Biochemist: Which surface does the binder cover on this DUF86 domain-containing protein from Actinomycetes?

The target sequence is MRRDAVFLADIVLSADKVAAYLQGLSREHFGADELRQDAVIRHLSLIGEAASSISEETRAQRPDIPWRLVRGMRNMLIHQYFDVDLDIVYNTATINVPVLAEQAIEFLDILDPELGEKLRGRDARADHSE

The starting 71-residue minibinder is MRRFRFAGLSRAARRRLGRRRARQFLAWMTQFFLFFRRARKNGENPEELEELLEELLELMRTYLRFYRAAQ

The predicted pose of the binder on its target:
Amino acid sequence: MRRDAVFLADIVLSADKVAAYLQGLSREHFGADELRQDAVIRHLSLIGEAASSISEETRAQRPDIPWRLVRGMRNMLIHQYFDVDLDIVYNTATINVPVLAEQAIEFLDILDPELGEKLRGRDARADHSE
Amino acid sequence: MRRFRFAGLSRAARRRLGRRRARQFLAWMTQFFLFFRRARKNGENPEELEELLEELLELMRTYLRFYRAAQ
Repeated sequence: MRRDAVFLADIVLSADKVAAYLQGLSREHFGADELRQDAVIRHLSLIGEAASSISEETRAQRPDIPWRLVRGMRNMLIHQYFDVDLDIVYNTATINVPVLAEQAIEFLDILDPELGEKLRGRDARADHSE
Repeated sequence: MRRFRFAGLSRAARRRLGRRRARQFLAWMTQFFLFFRRARKNGENPEELEELLEELLELMRTYLRFYRAAQ
């Protein structure tokens, strides 16, 4: 059963949400938008959860992905109960999440080419239902 | 070195993939420095700092393999 491919797809889909929420938003405007901050942080948490569900056997095929860092992503971004490091959140969301999505879709193409093909067309099928 | 990542690629395609891997590596290096700085600031215990450094070393070794394979 290729449940790991579904978890990779979940990472890609959450990365799409993060990109949509940030869509060229400057760091300054992000810092003033608490709703988008919360939405981005939620999807970073979902990415970490999906990465945690991927088997060690599968993760070992892509050692160029820092799986431990990805799995702990939410915890590494949140400093205290009410004190979120927005610089780290913004940098992770704008720099690292797109890179992770690129790596995840590439890996998905190996594990489940049919699902990878569906996701490569995702921008054409992306709605604003969320 | 696992060649399946570069197998069957033209020379130009191998170099493009190698550049892509290097860009990905640089993005993750930035992330490690940010997390390391945060961990130091928070007074995290030495075991957690060591684990971050060990993952960084693992990532560096992997990208060195990619760099060599892309030549």

Structural biologist: Its two helices cover a largely helical patch, including the target's Pro66, Leu69, Met76, Ile88 and Val99, bordered by charged residues. All structures and binding effects here are computed, not measured.

Biochemist: We begin with Glu48 to Arg and Glu58 to Asp. Neither glutamate has a steady target contact.

Structural biologist: Computed binding goes up, and the pair becomes the baseline. Arg48 grazes the target's Met76, while Asp58 makes no steady contact. These contacts explain little, and neither replacement can be credited alone.

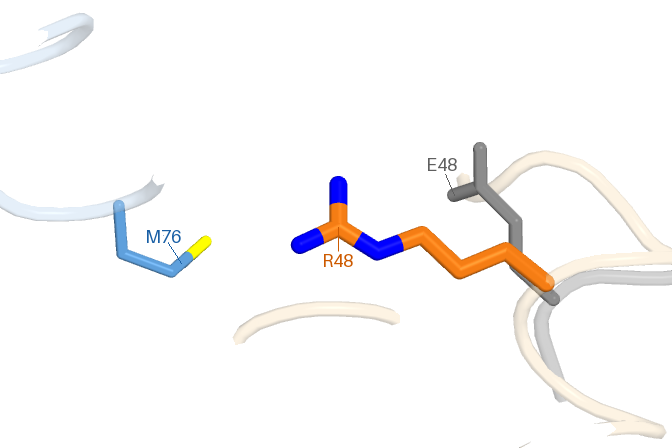
Glu48 to Arg near Met76, with the old side chain gray, the new one orange and target residues blue. These views use one predicted model apiece and draw its polar contacts as dashes; some don't hold up in repeat predictions, and the text doesn't count them.

Biochemist: Next is Glu55 to Met. The glutamate rests on the target's Pro66 and Arg68 and hydrogen-bonds to the backbone from Trp67 to Leu69.

Structural biologist: Predicted affinity falls sharply, and no reliable binding mode emerges. Methionine cannot reproduce those hydrogen bonds, which this baseline may depend on.

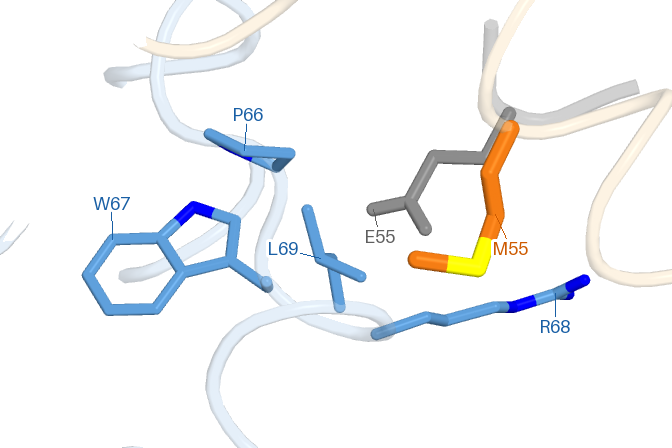
Glu55 to Met beside the target's Pro66, Trp67, Arg68 and Leu69.

Biochemist: And Arg21 to Glu? The arginine forms a salt bridge with the target's Glu106 but lies near its Arg62.

Structural biologist: A large predicted loss, with the binder's placement uncertain. Losing the bridge and facing acidic Glu106 probably outweighs any relief near Arg62.

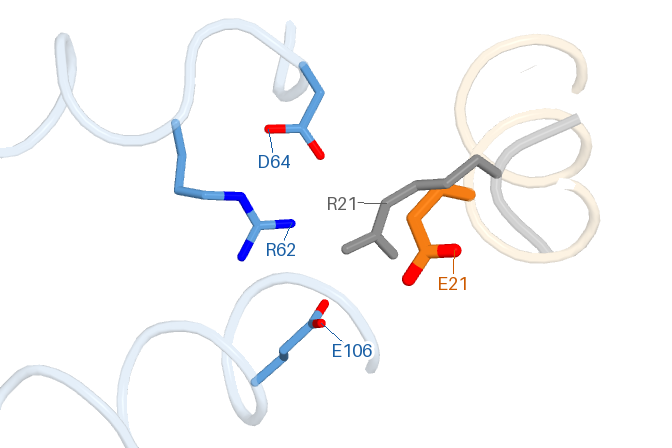
Arg21 to Glu among the target's Arg62, Asp64 and Glu106.

Biochemist: What about Phe32 to Leu with Leu59 to Ala? Phe32 contacts the target's Pro66 and Leu69, and Leu59 its Asp64 and Pro66.

Structural biologist: Computed binding goes down. The binder shifts, putting Leu32 against the target's Leu69, Gly72 and Met73, and Ala59 against Leu69. Both leave Pro66, and salt bridges to Glu102 and Glu106 break. The smaller side chains may seat the helices less well.

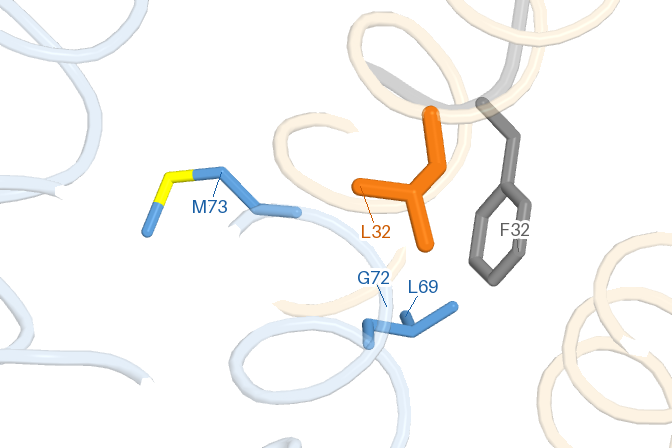
Phe32 to Leu with the target's Leu69, Gly72 and Met73.

Biochemist: Now Phe4 to Tyr, in a loop without steady target contact, and Leu59 to Phe, against the target's Asp64 and Pro66.

Structural biologist: This is expected to be a much weaker binder. Tyr4 stays free and Phe59 keeps leucine's partners, but the binder's Phe32 and Glu55 lose touch with Pro66. The ring may crowd its neighbours, though this round cannot separate the replacements.

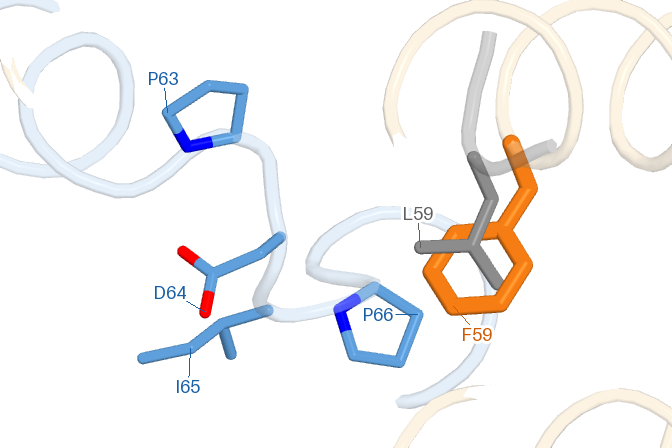
Leu59 to Phe along the target's Pro63 to Pro66.

Biochemist: Trp28 to Tyr? The tryptophan nestles among the target's Pro66, Leu69, Val70, Asn96, Val99 and Leu100 and hydrogen-bonds to Gln103.

Structural biologist: The predicted effect is strongly negative. The binder docks differently, with Tyr28 on the target's Arg42, Ser45 and Leu46. Tyrosine presumably cannot match both the indole's broad surface and its hydrogen-bond geometry.

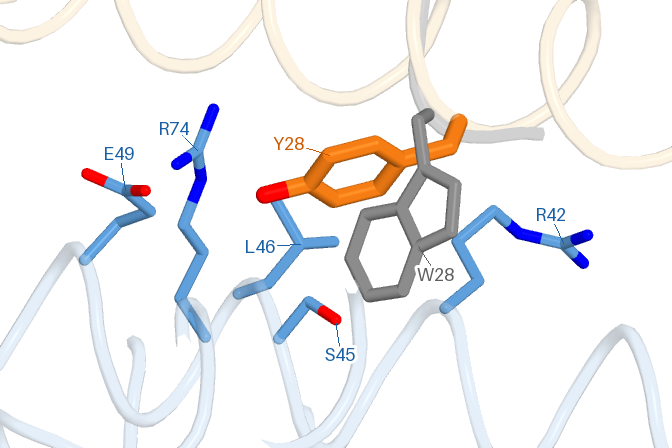
Trp28 to Tyr with the target's Arg42, Ser45 and Leu46.

Biochemist: Then Gln24 to Trp with Phe66 to Leu. Gln24 touches the target's Val99 and Gln103 and hydrogen-bonds to Glu102; Phe66 touches its Asp64.

Structural biologist: Predicted affinity falls steeply, leaving no trustworthy arrangement. Tryptophan may fit poorly in glutamine's polar niche, but the other replacement could contribute.

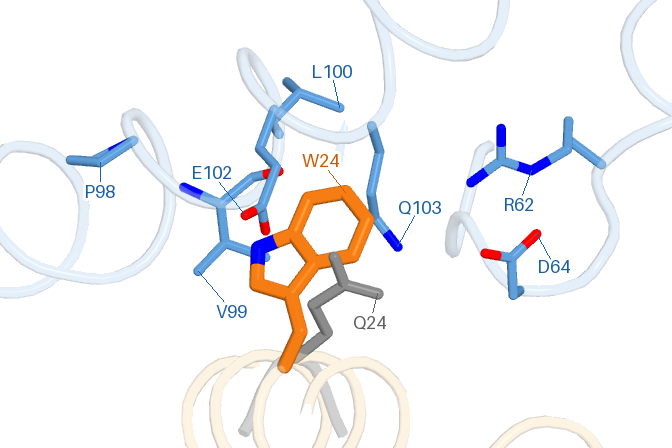
Gln24 to Trp near the target's Val99, Glu102 and Gln103.

Biochemist: How does Leu59 to Asn fare, against the target's Asp64 and Pro66?

Structural biologist: Computed binding goes far down, and the complex is poorly defined. Asparagine is similar in size but polar. Together with the alanine and phenylalanine rounds, this suggests that leucine's shape and hydrophobicity both matter.

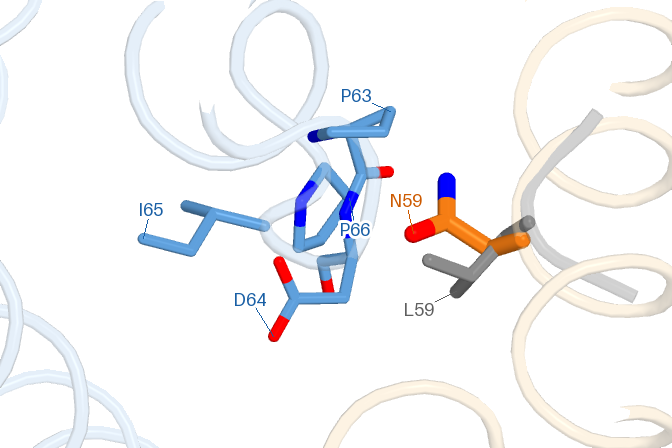
Leu59 to Asn beside the target's Asp64 and Pro66.

Biochemist: Glu51 to Met? The glutamate only brushes the target's Arg68.

Structural biologist: It brings a large predicted loss, without a dependable docking position. So light a contact hardly explains that, though a negative charge near Arg68 may help.

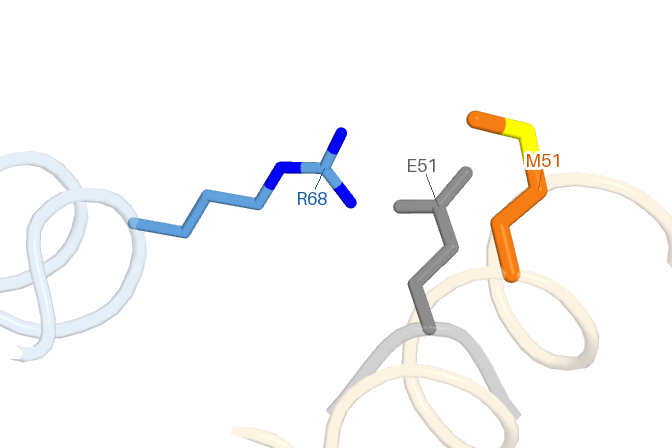
Glu51 to Met near the target's Arg68.

Biochemist: Consider Gln24 to Asn, where glutamine meets the target's Val99, Glu102 and Gln103.

Structural biologist: The predicted effect is heavily negative, and the binder finds no clear position. The amide survives but sits a carbon closer to the backbone, perhaps too far from Glu102.

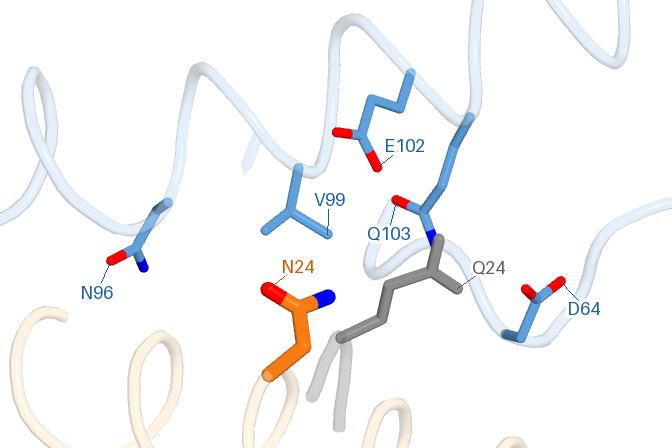
Gln24 to Asn with the target's Val99, Glu102 and Gln103.

Biochemist: What of Glu51 to Asp, at that light contact with the target's Arg68?

Structural biologist: Predicted affinity is about unchanged, so the baseline stays. Aspartate also skims Arg68. Given the methionine result, charge seems to matter more than length here.

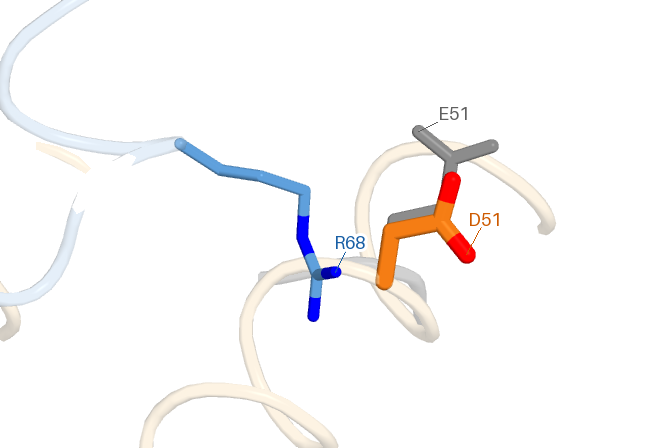
Glu51 to Asp near the target's Arg68.

Biochemist: Next come Arg48 to Leu and Tyr63 to Trp. Arg48 grazes the target's Met76; Tyr63 lies on its Asp64, hydrogen-bonding to that backbone and to Gln103.

Structural biologist: Computed binding goes down substantially. Leu48 settles against Met76, but Trp63 has no steady contact, and the binder's Glu55 loses backbone bonds to Trp67 and Leu69. The bulkier ring may disturb the second helix, although either replacement could be responsible.

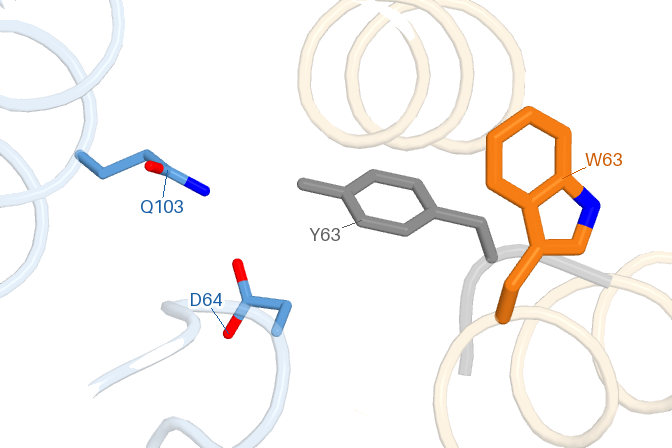
Tyr63 to Trp with the target's Asp64 and Gln103.

Biochemist: And Arg3 to Asn with Phe4 to Trp? Arg3 just reaches the target's Gln61 and Ile110, while Phe4 has no steady partner.

Structural biologist: We expect a weaker binder. Asn3 loses contact and Trp4 lands on the target's Pro63 and Asp64, while the binder's Trp28 leaves Val99 and Leu34 leaves Asn91. The new loop contact may come at the main helix's expense.

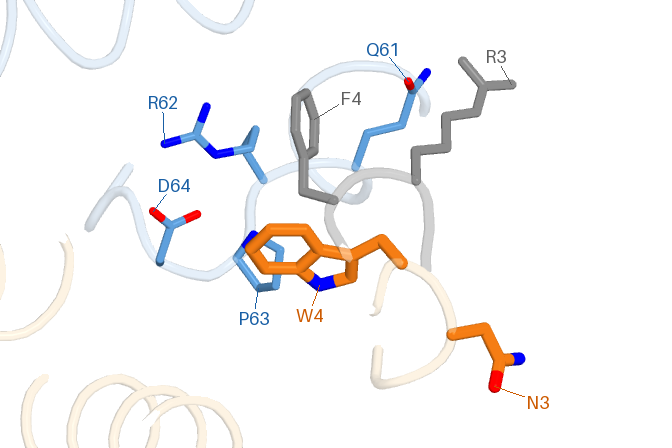
Arg3 to Asn and Phe4 to Trp beside the target's Gln61 to Asp64.

Biochemist: Now Gln31 to Leu. The glutamine touches the target's Leu69 and Asn96 and hydrogen-bonds to Thr92.

Structural biologist: Predicted affinity rises, making this the baseline. Leucine keeps Leu69 and Asn96 but gives up the hydrogen bond. Elsewhere, the binder's Arg38 gains a salt bridge to Asp85, and Tyr63 lets go of the target. A nonpolar side chain probably costs less to bury beside Leu69.

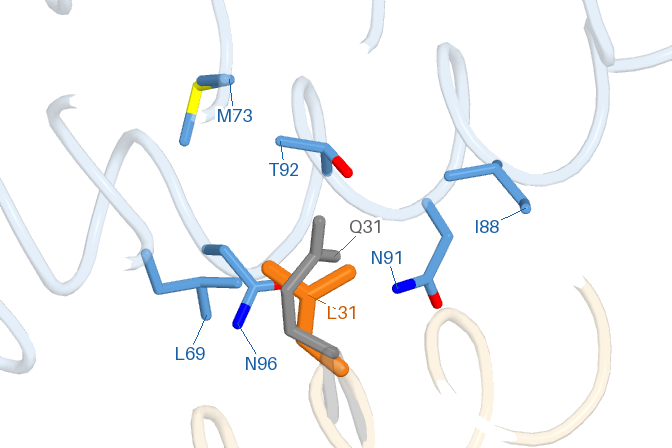
Gln31 to Leu among the target's Leu69, Thr92 and Asn96.

Biochemist: What does Glu55 to Met do on this baseline? The glutamate lies against the target's Pro66, Arg68 and Leu69, still bonding to the backbone from Trp67 to Leu69.

Structural biologist: It gives a predicted gain and is carried forward. Met55 rests on Arg68 and Leu69. The binder's Phe35 and Arg38 engage Leu77, though Arg38 loses Asp85. Only Leu31 distinguishes this from the earlier methionine round, so it may secure the interface enough for nonpolar packing to replace those hydrogen bonds.

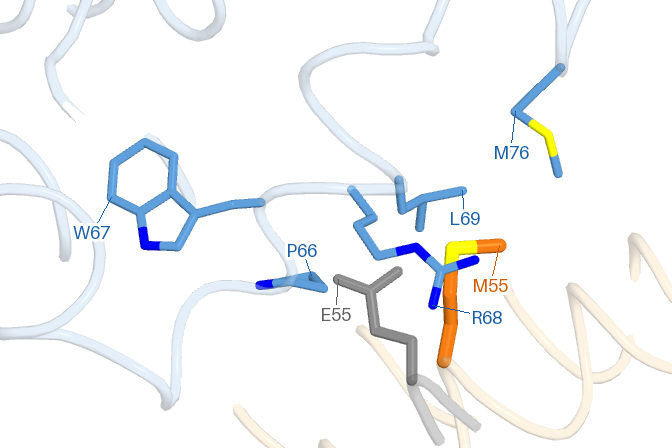
Glu55 to Met with the target's Pro66, Arg68 and Leu69.

Biochemist: Phe35 to Leu? The ring covers the target's Leu69, Met76, Leu77 and Ile88.

Structural biologist: Computed binding holds roughly level, and we keep phenylalanine. Leucine retains only Met76 and Ile88, and the binder's Leu52 leaves Met76. A smaller hydrophobic group apparently suffices.

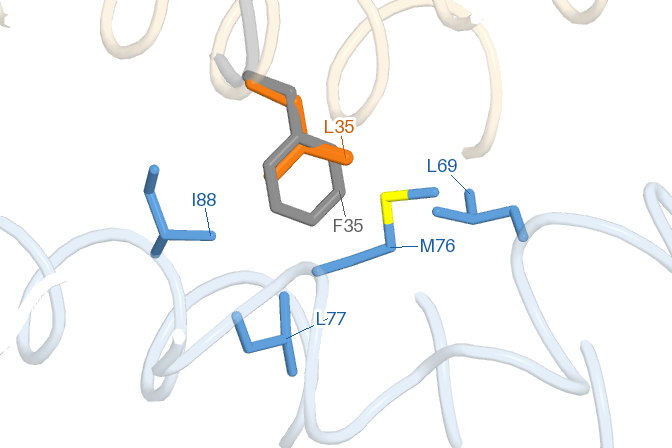
Phe35 to Leu among the target's Leu69, Met76, Leu77 and Ile88.

Biochemist: Then Gln24 to Ala, where glutamine contacts the target's Val99 and Gln103 and bonds to Glu102.

Structural biologist: A large predicted loss follows. Alanine scarcely reaches Val99 and Gln103, the hydrogen bond is gone, and the binder's Arg20 stops resting on Glu102 and Glu106. As with asparagine and tryptophan, glutamine's combination of reach and polarity seems hard to replace.

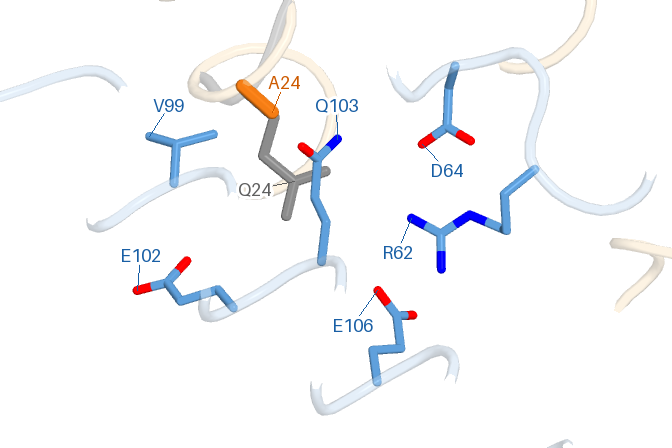
Gln24 to Ala near the target's Val99, Glu102 and Gln103.

Biochemist: And Arg2 to Ala, in a loop with no steady target contact?

Structural biologist: The predicted effect is essentially neutral, so the baseline stands. Ala2 is equally unengaged, which probably explains it, although the binder's Arg20 loses some packing against Glu106.

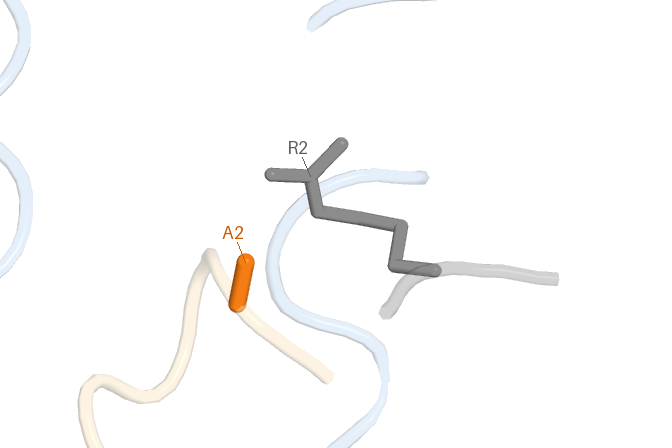
Arg2 to Ala, with no target residue close enough to draw.

Biochemist: Which design comes out best overall?

Structural biologist: The one carrying Arg48, Asp58, Leu31 and Met55. It is expected to be a much stronger binder than the start, and its interface is confidently modelled.

Its sequence is MRRFRFAGLSRAARRRLGRRRARQFLAWMTLFFLFFRRARKNGENPERLEELLEMLLDLMRTYLRFYRAAQ

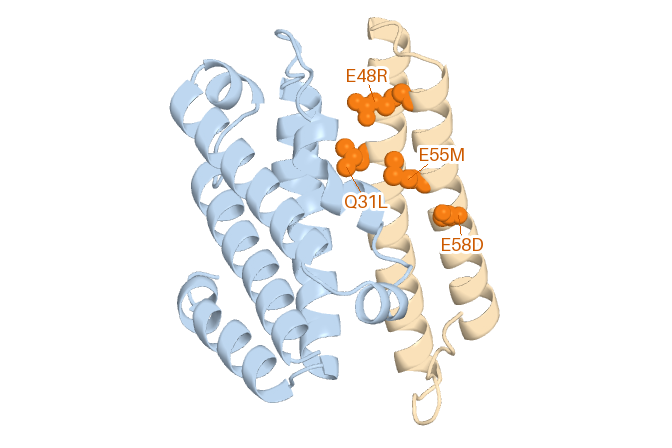
The final complex, with the target pale blue, the binder pale orange and side chains differing from the start as orange spheres.

Biochemist: So what does this target want from a binder?

Structural biologist: The predictions favor a hydrophobic centre around the target's Leu69. On the binder, that means tryptophan at 28, leucine at 31, probably phenylalanine at 32, and phenylalanine or leucine at 35. The second helix adds leucine at 59 and methionine at 55, the latter favored only alongside Leu31.

At the rim, they favor glutamine at 24, arginines at 20, 21 and 23 facing the target's Glu102 and Glu106, and an acidic residue at 51 near its Arg68. They argue against reversing the charge at 21, shortening 24, using tyrosine at 28, making 59 polar or making 51 nonpolar.